Interviewer: The target is the low molecular weight protein-tyrosine-phosphatase YwlE, from Bacillales.

Target sequence: MRILFVCTGNTCRSPMAEVLFREQVKDLQMEIASAGVAVFEGQPASLHAQQVLGEKGLAHEHASKQITNDQINQADLIITMTQGHKIAILSHFPEATAKVYSLKEYAYGEQGDITDPYGGSLEIYRATAQELEKDLQAVREKLLKIVNEKNNEYRQDME

Starting minibinder: DEEDERRPIWLPYLPEEDMAEAVWHFTGLIADAAAAGDEELRRRIARAFRRILRYQREEAERVRRWQ

In silico complex, binder last:
């Protein structure tokens, strides 16, 4: 199962979401990636994002990527940091409607966005990462239900 | 206008808040390159930014026409 996290510049929110979620699902067969909708490519994650991840013992290398048709087509689930990112993707690729959600929407069925920490302090990035971690745990629980239901269907077809 | 699956999707239509984020990020990158005296990098960033702004304008025109 391939999951794509999307934010604006792919240097702050989506790289943190990628690394945090990859850790949360490391015991599962999932591929985690990230991209942005308005990117100068090849940039590392912001220094504060790197520092927050380092405090959690999560090393990573990152180079910012502009979202591509291949990434959208290959993803099983696309999770955006804001509703606006979702709108941008679907306006250009409406066939992905069934697999594109904002994070709060997928996690809780609620409206809400992850605020851009860019230009903010390390404390703001820590708060963003904490919010991401909480919401991603809810995403993980939802995905576990889907995997379990799929396994039950497979066993029934075998019978 | 066949879709090229390998090309980056330059999403020209961004809602106001998300476009403001893009502007904020790009102007920061441009300012940093200028402060470092790296004129080649500054020009590359500025060119990428202008491309995104052009796509935003073109998609906004397309959306108006379809309404």
């Amino acid at each position: 199962m391939r999951i794509l996290f999307v934010c604006t510049g792919n240097t702050c929110r989506s790289p943190m979401a990628e690394v945090l979620f990859r850790e949360q699902v490391k015991d599962l067969q999932m591929e985690i990636a990230s991209a942005g909708v308005a990117v100068f490519e090849g940039q590392p994650a912001s220094l504060h994002a790197q520092q927050v991840l380092g405090e959690k013992g999560l090393a990573h290398e990152h180079a910012s990527k502009q979202i591509t048709n291949d990434q959208i087509n290959q993803a099983d689930l696309i999770i955006t940091m804001t509703q606006g990112h979702k709108i941008a993707i679907l306006s250009h690729f409406p066939e992905a409607t069934a697999k594109v959600y904002s994070l709060k929407e997928y996690a809780y069925g609620e409206q809400g966005d992850i605020t851009d920490p860019y230009g903010g302090s390390l404390e703001i990035y820590r708060a963003t990462a904490q919010e991401l971690e909480k919401d991603l745990q809810a995403v993980r629980e939802k995905l576990l239900k889907i995997v379990n239901e799929k396994n039950n269907e497979y066993r029934q077809d075998m019978e | 206008d066949e879709e090229d699956e390998r090309r980056p999707i330059w999403l020209p239509y961004l809602p106001e808040e998300d476009m403001a984020e893009a502007v904020w990020h790009f102007t920061g990158l441009i300012a940093d390159a200028a402060a470092a005296g790296d004129e080649e990098l500054r020009r590359r960033i500025a060119r990428a930014f202008r491309r995104i702004l052009r796509y935003q304008r073109e998609e906004a025109e397309r959306v108006r026409r379809w309404q």

All structures and outcomes here are computed predictions, unchecked by experiment.

The binder's Arg6 has no stable contact with the target. With the R6N swap, does the binder hold on any differently?

Designer: Not really; the predicted hold is about the same. Asn6 finds no lasting partner either, which probably explains it. The start remains our reference, the design to beat.

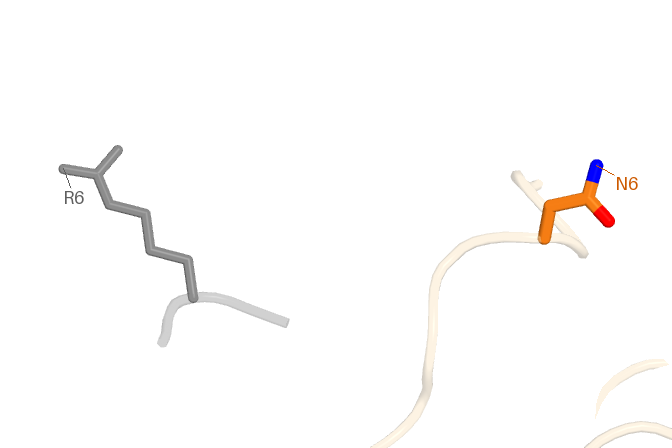
R6N, with the old binder overlaid on the new pose, the old side chain gray and the new orange; target residues, blue elsewhere, are too distant to appear. Each close-up shows one of several predicted models, with close polar atoms joined by dashes; the discussion ignores those that don't recur across predictions.

Interviewer: The binder's Ala48, in helix 3, rests against target Phe40. What would you expect from A48R?

Designer: Expect stronger binding, so this mutant becomes the reference. Arg48 keeps that packing and adds hydrogen bonds to the target's Gln66 and Val39 backbone. Its length and polar tip likely reach partners that alanine cannot.

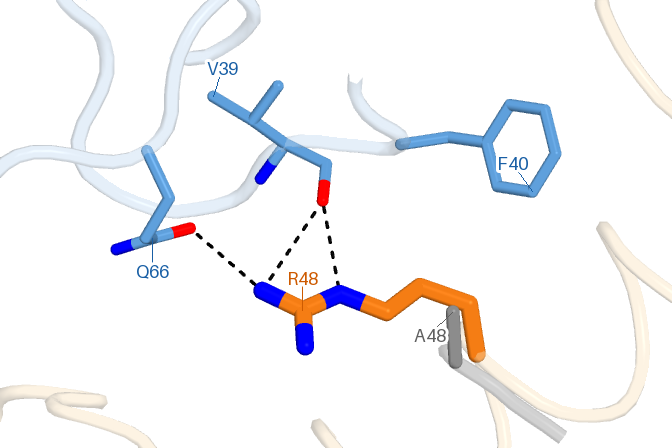
A48R beside target Val39, Phe40 and Gln66.

Interviewer: Pro8, in the binder's loop, has no steady partner in this reference. Is binding preserved with P8G?

Designer: Yes, essentially preserved in the prediction. Gly8 forms a backbone-to-backbone hydrogen bond with target Asn69, but extra flexibility may offset that. The reference stands.

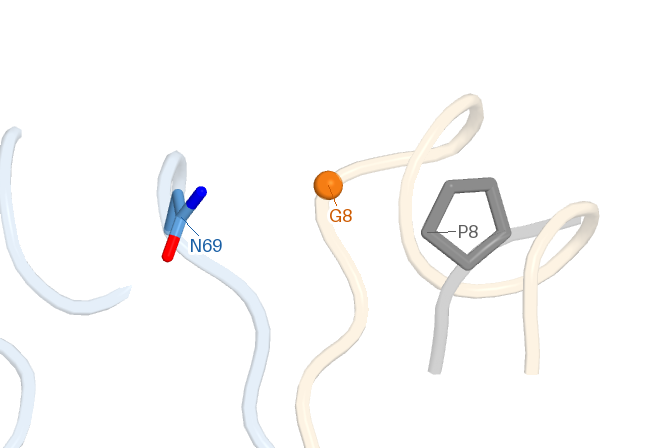
P8G near target Asn69, with the old binder overlaid on the new pose.

Interviewer: Asp18, in binder helix 2, hydrogen-bonds to target Thr82 and His85 and lies against Gly84. Assume D18T is introduced. Is binding predicted to drop?

Designer: No, it's predicted to rise greatly, and we carry the swap forward. Thr18 only grazes target Thr8, Val37, Gly84 and His85, while binder Pro15 gains packing on target Ala88. Those contacts hardly explain so large a gain. Perhaps partly burying aspartate's charge costs more than its hydrogen bonds repay.

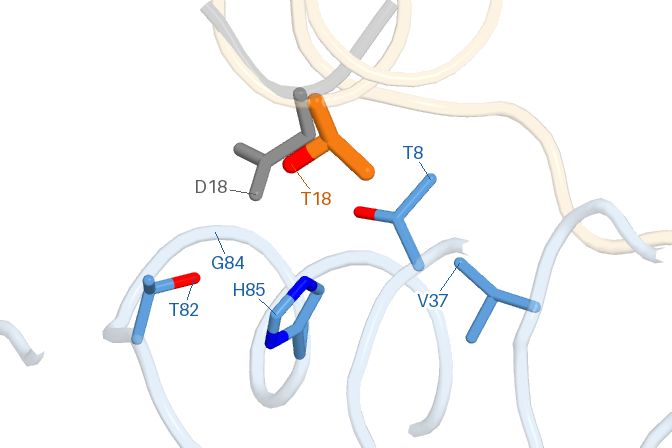
D18T among target Thr8, Val37, Thr82, Gly84 and His85.

Interviewer: Glu21, in binder helix 2, forms a salt bridge with target Arg13, hydrogen-bonds to Thr8 and sits against the similarly charged Asp116. Binder Leu41 and Ile45 lean on target Phe40. How do E21D, L41Y and I45K together change binding?

Designer: They severely erode predicted binding, and the mutant cannot be placed reliably on the target. A shorter acid might miss Arg13, and extra bulk or charge might disturb the packing around Phe40, but I can't separate those effects.

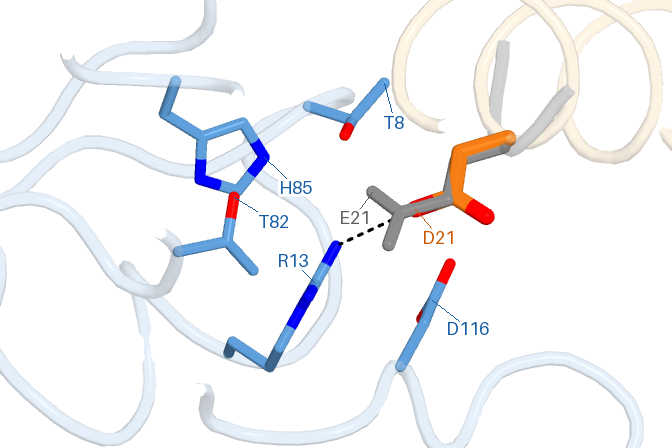
E21D with target Thr8, Arg13, Thr82, His85 and Asp116.

Interviewer: Binder Ala22 brushes target Thr8 and Ala38, while binder Arg44 and Ile52 rest on target Phe40 and Ala38, respectively. With A22H, R44M and I52L, is the hold any different?

Designer: Yes, it's predicted to be far weaker, with no trustworthy bound arrangement to inspect. Histidine may crowd a space that suits alanine, though any of these swaps could contribute.

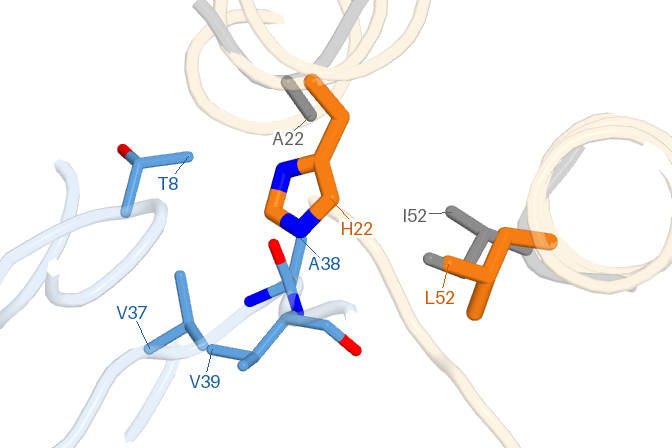
A22H and I52L overlaid on the earlier pose, near target Thr8, Val37, Ala38 and Val39.

Interviewer: Binder Pro8 still lacks a stable contact. What would you expect from P8G now that the binder carries Thr18?

Designer: Expect roughly unchanged binding. Gly8 again bonds to the backbone of target Asn69, and binder Ile9 settles against target Gln66, apparently without net benefit. Proline stays in the reference.

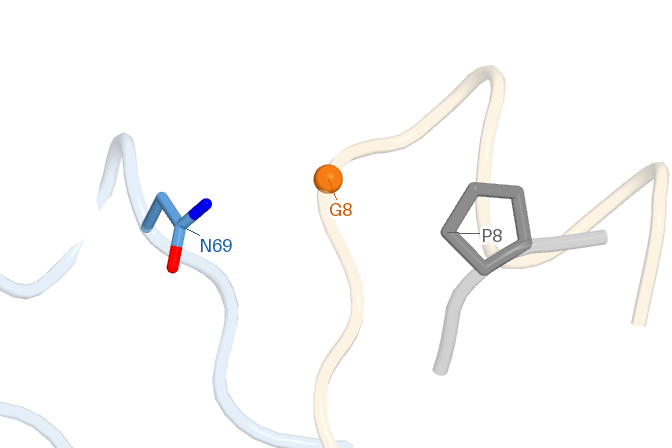
P8G beside target Asn69, with the old binder superimposed on the new pose.

Interviewer: Binder Glu21 engages target Arg13, Thr8 and Asp116. Is binding preserved with E21S alone?

Designer: No, predicted binding is reduced. Ser21 hydrogen-bonds to Thr8 and Asp116, but the salt bridge disappears, as does binder Trp24's bond to the backbone of target Tyr118. Pairing with Arg13 seems to outweigh any repulsion from Asp116.

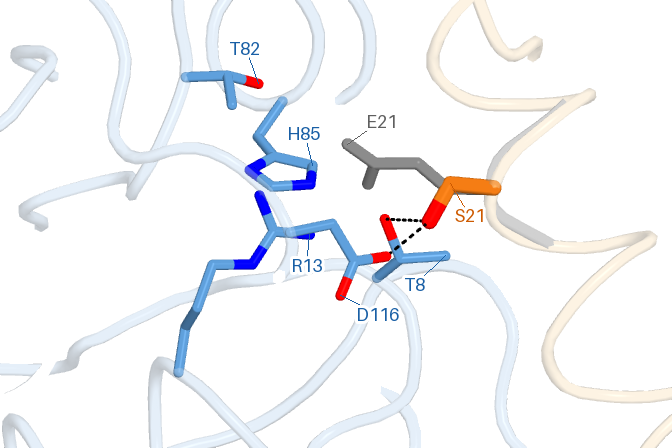
E21S with target Thr8, Arg13, Thr82, His85 and Asp116.

Interviewer: Binder Arg48 lies on target Phe40 and bonds to Val39 and Gln66. Assume R48M goes in. Is binding predicted to drop?

Designer: Yes, it's predicted to drop. Met48 retains the packing but cannot donate those hydrogen bonds, and the binder's loop contacts shift too. Since alanine and methionine both trail arginine, its polar tip probably matters.

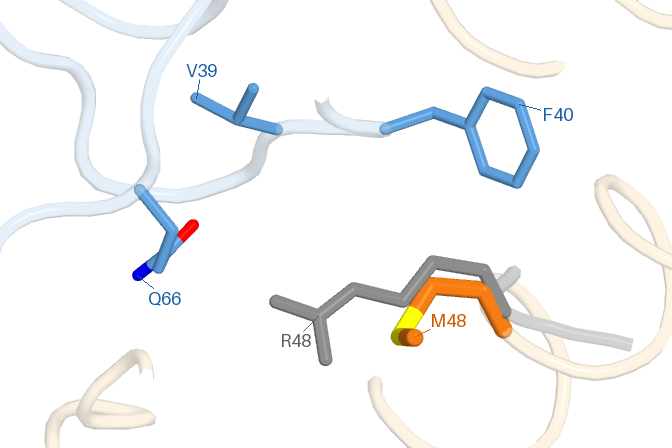
R48M beside target Val39, Phe40 and Gln66.

Interviewer: In the binder's loop, Trp10 contacts target Ile67 and Ile72, hydrogen-bonds to Asn69 and His92, and uses its backbone to bond to Gln66. Binder Pro8 and Val63 have no regular partners. What do P8G, W10V and V63R do together?

Designer: They boost predicted binding, giving a new reference. Val10 keeps the Gln66 bond, pairs its backbone with that of target Ile67, and nestles against Ile67, Thr68, Asn69 and His92. Gly8 bonds to the Asn69 backbone, while Arg63 skims target Ser91. Valine favors extended backbones, so strand-like pairing may help. P8G alone makes little difference, but no mutant isolates the other swaps.

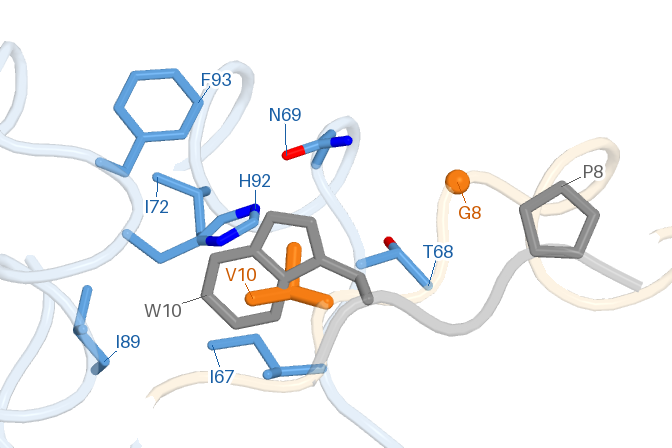
W10V and P8G with target residues including Ile67, Thr68, Asn69, Ile72 and His92.

Interviewer: Trp24, in binder helix 2, leans on target Tyr118. Does W24R alter the hold?

Designer: Not really; the modelled hold is similar, and the reference stands. Arg24 makes only glancing contact with Tyr118, suggesting that this aromatic packing is dispensable.

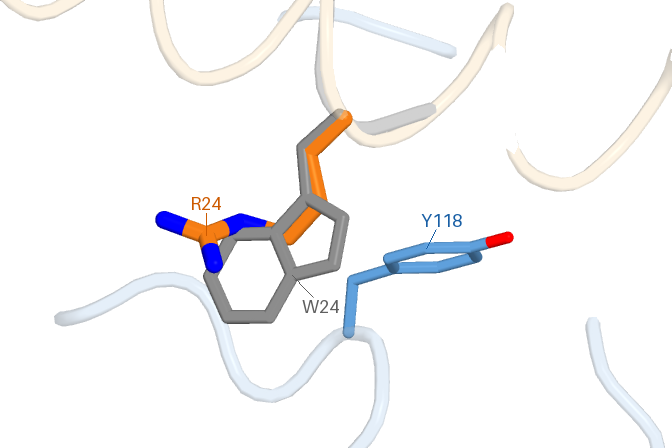
W24R next to target Tyr118.

Interviewer: Binder Glu21 pairs with target Arg13. Binder Arg44 and Arg48 lie against target Phe40, with Arg48 also bonding to target Val39. What would you expect from E21K, R44M and R48M?

Designer: Expect far weaker binding, with no dependable placement on the target. Lysine would plausibly repel Arg13, and R48M is already unfavorable alone. Each swap's share is unknown.

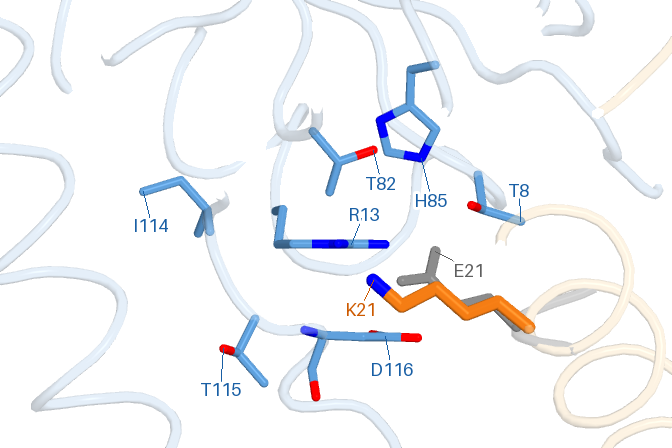
E21K overlaid on the earlier pose, near target residues including Thr8, Arg13, His85 and Asp116.

Interviewer: Pro15, in the binder's loop, sits against target Gly84, Ile87 and Ala88. Does binding survive P15L?

Designer: Yes, it's predicted to be essentially preserved. Leu15 keeps only the Ile87 contact, and binder Arg48 loses its bond to target Val39. The contacts don't explain why this costs so little. We keep proline.

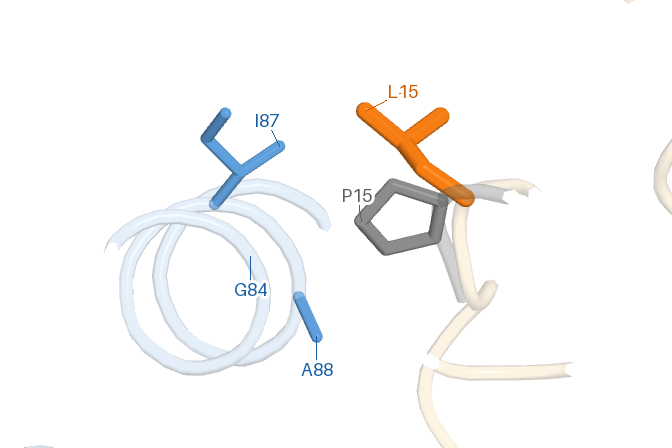
P15L against target Gly84, Ile87 and Ala88.

Interviewer: Binder Arg7 forms a salt bridge with target Glu41, binder Gly8 bonds to target Asn69, and binder Leu29 touches target Gln43. With R7K, G8N and L29W, is binding predicted to drop?

Designer: No, it's predicted to stay level, so the reference is unchanged. Lys7 keeps the bridge, Asn8 keeps the backbone bond and adds a hydrogen bond to target Asp70, and Trp29 spreads over target Gly9, Phe40, Gln43 and Tyr118. More contact evidently need not mean a better design.

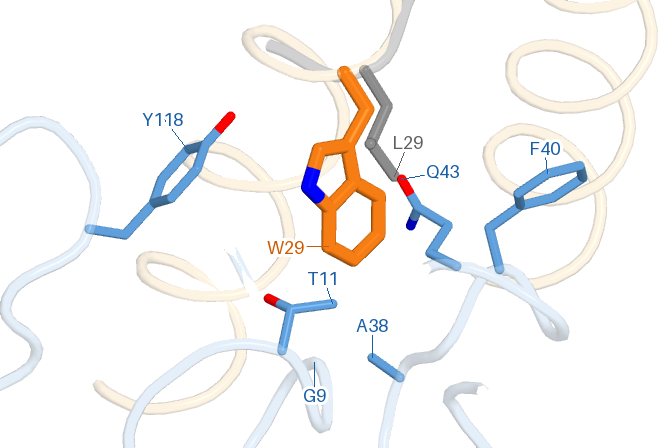
L29W among target Gly9, Thr11, Ala38, Phe40, Gln43 and Tyr118.

Interviewer: Binder Glu21 bridges to target Arg13, binder Phe26 covers target Ala38, Val39 and Phe40, and binder Tyr55 grazes target His92. How do E21R, F26Y and Y55R change binding?

Designer: They erode predicted binding. Arg21 rests on target Asp116 without the Arg13 and Thr8 interactions, and binder His25 loses its bond to Asp116. Tyr26 bonds to the Val39 and Phe40 backbones, while Arg55 finds no stable partner. The lost salt bridge is a plausible cause, as with E21S, but isn't isolated here.

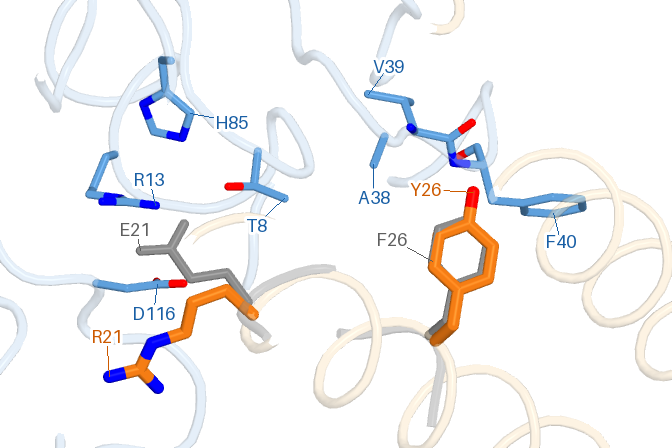
F26Y and E21R with target residues including Thr8, Arg13, Val39, Phe40 and Asp116.

Interviewer: Leu11, in the binder's loop, lightly brushes target Gln66 and His92. Does the L11K mutant hold on differently?

Designer: Yes, its predicted grip weakens. The backbones of binder Lys11 and Tyr13 gain bonds to target His92 and Ser91, respectively. However, binder Val10 loses its bond to target Gln66, and binder Pro12 leaves target Val37. The loop seems to settle into a poorer fit.

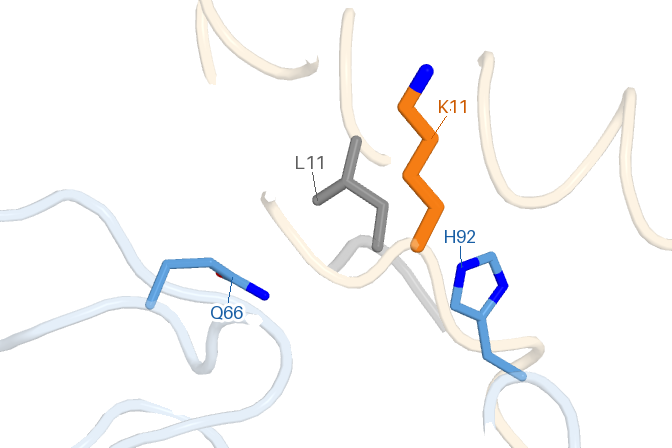
L11K near target Gln66 and His92.

Interviewer: Which design comes out best overall?

Designer: The one carrying A48R, D18T, P8G, W10V and V63R. It is predicted to bind far better than the start, with a confidently modelled interface.

Its sequence: DEEDERRGIVLPYLPEETMAEAVWHFTGLIADAAAAGDEELRRRIARRFRRILRYQREEAERRRRWQ

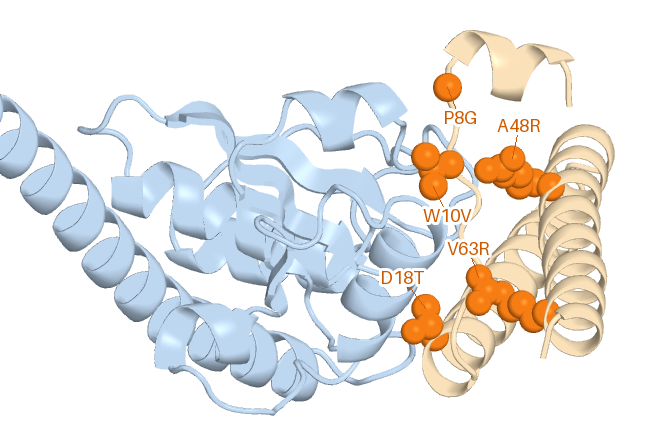
The whole final complex, with the target pale blue, the binder pale orange and side chains that differ from the start as orange spheres.

Interviewer: So what does this target want from a binder?

Designer: The predictions favor glutamate at binder position 21, reaching target Arg13 and Thr8, and arginine at 48, combining packing on target Phe40 with hydrogen bonding. Binder Phe26, Leu41, Arg44 and Ile45 also surround Phe40, though none is varied alone. At 18, neutral threonine is strongly preferred to aspartate. The favored loop has Gly8 and Val10 pairing with the backbone of target Asn69 and Ile67, a gain seen only together with binder Arg63.

Binder positions 6, 15 and 24 tolerate the swaps tried. The predictions argue against losing the acid at 21, methionine at 48 and lysine at 11. They also suggest caution with bulk at 22 or 41 and charge at 45, although that evidence comes only from combined swaps.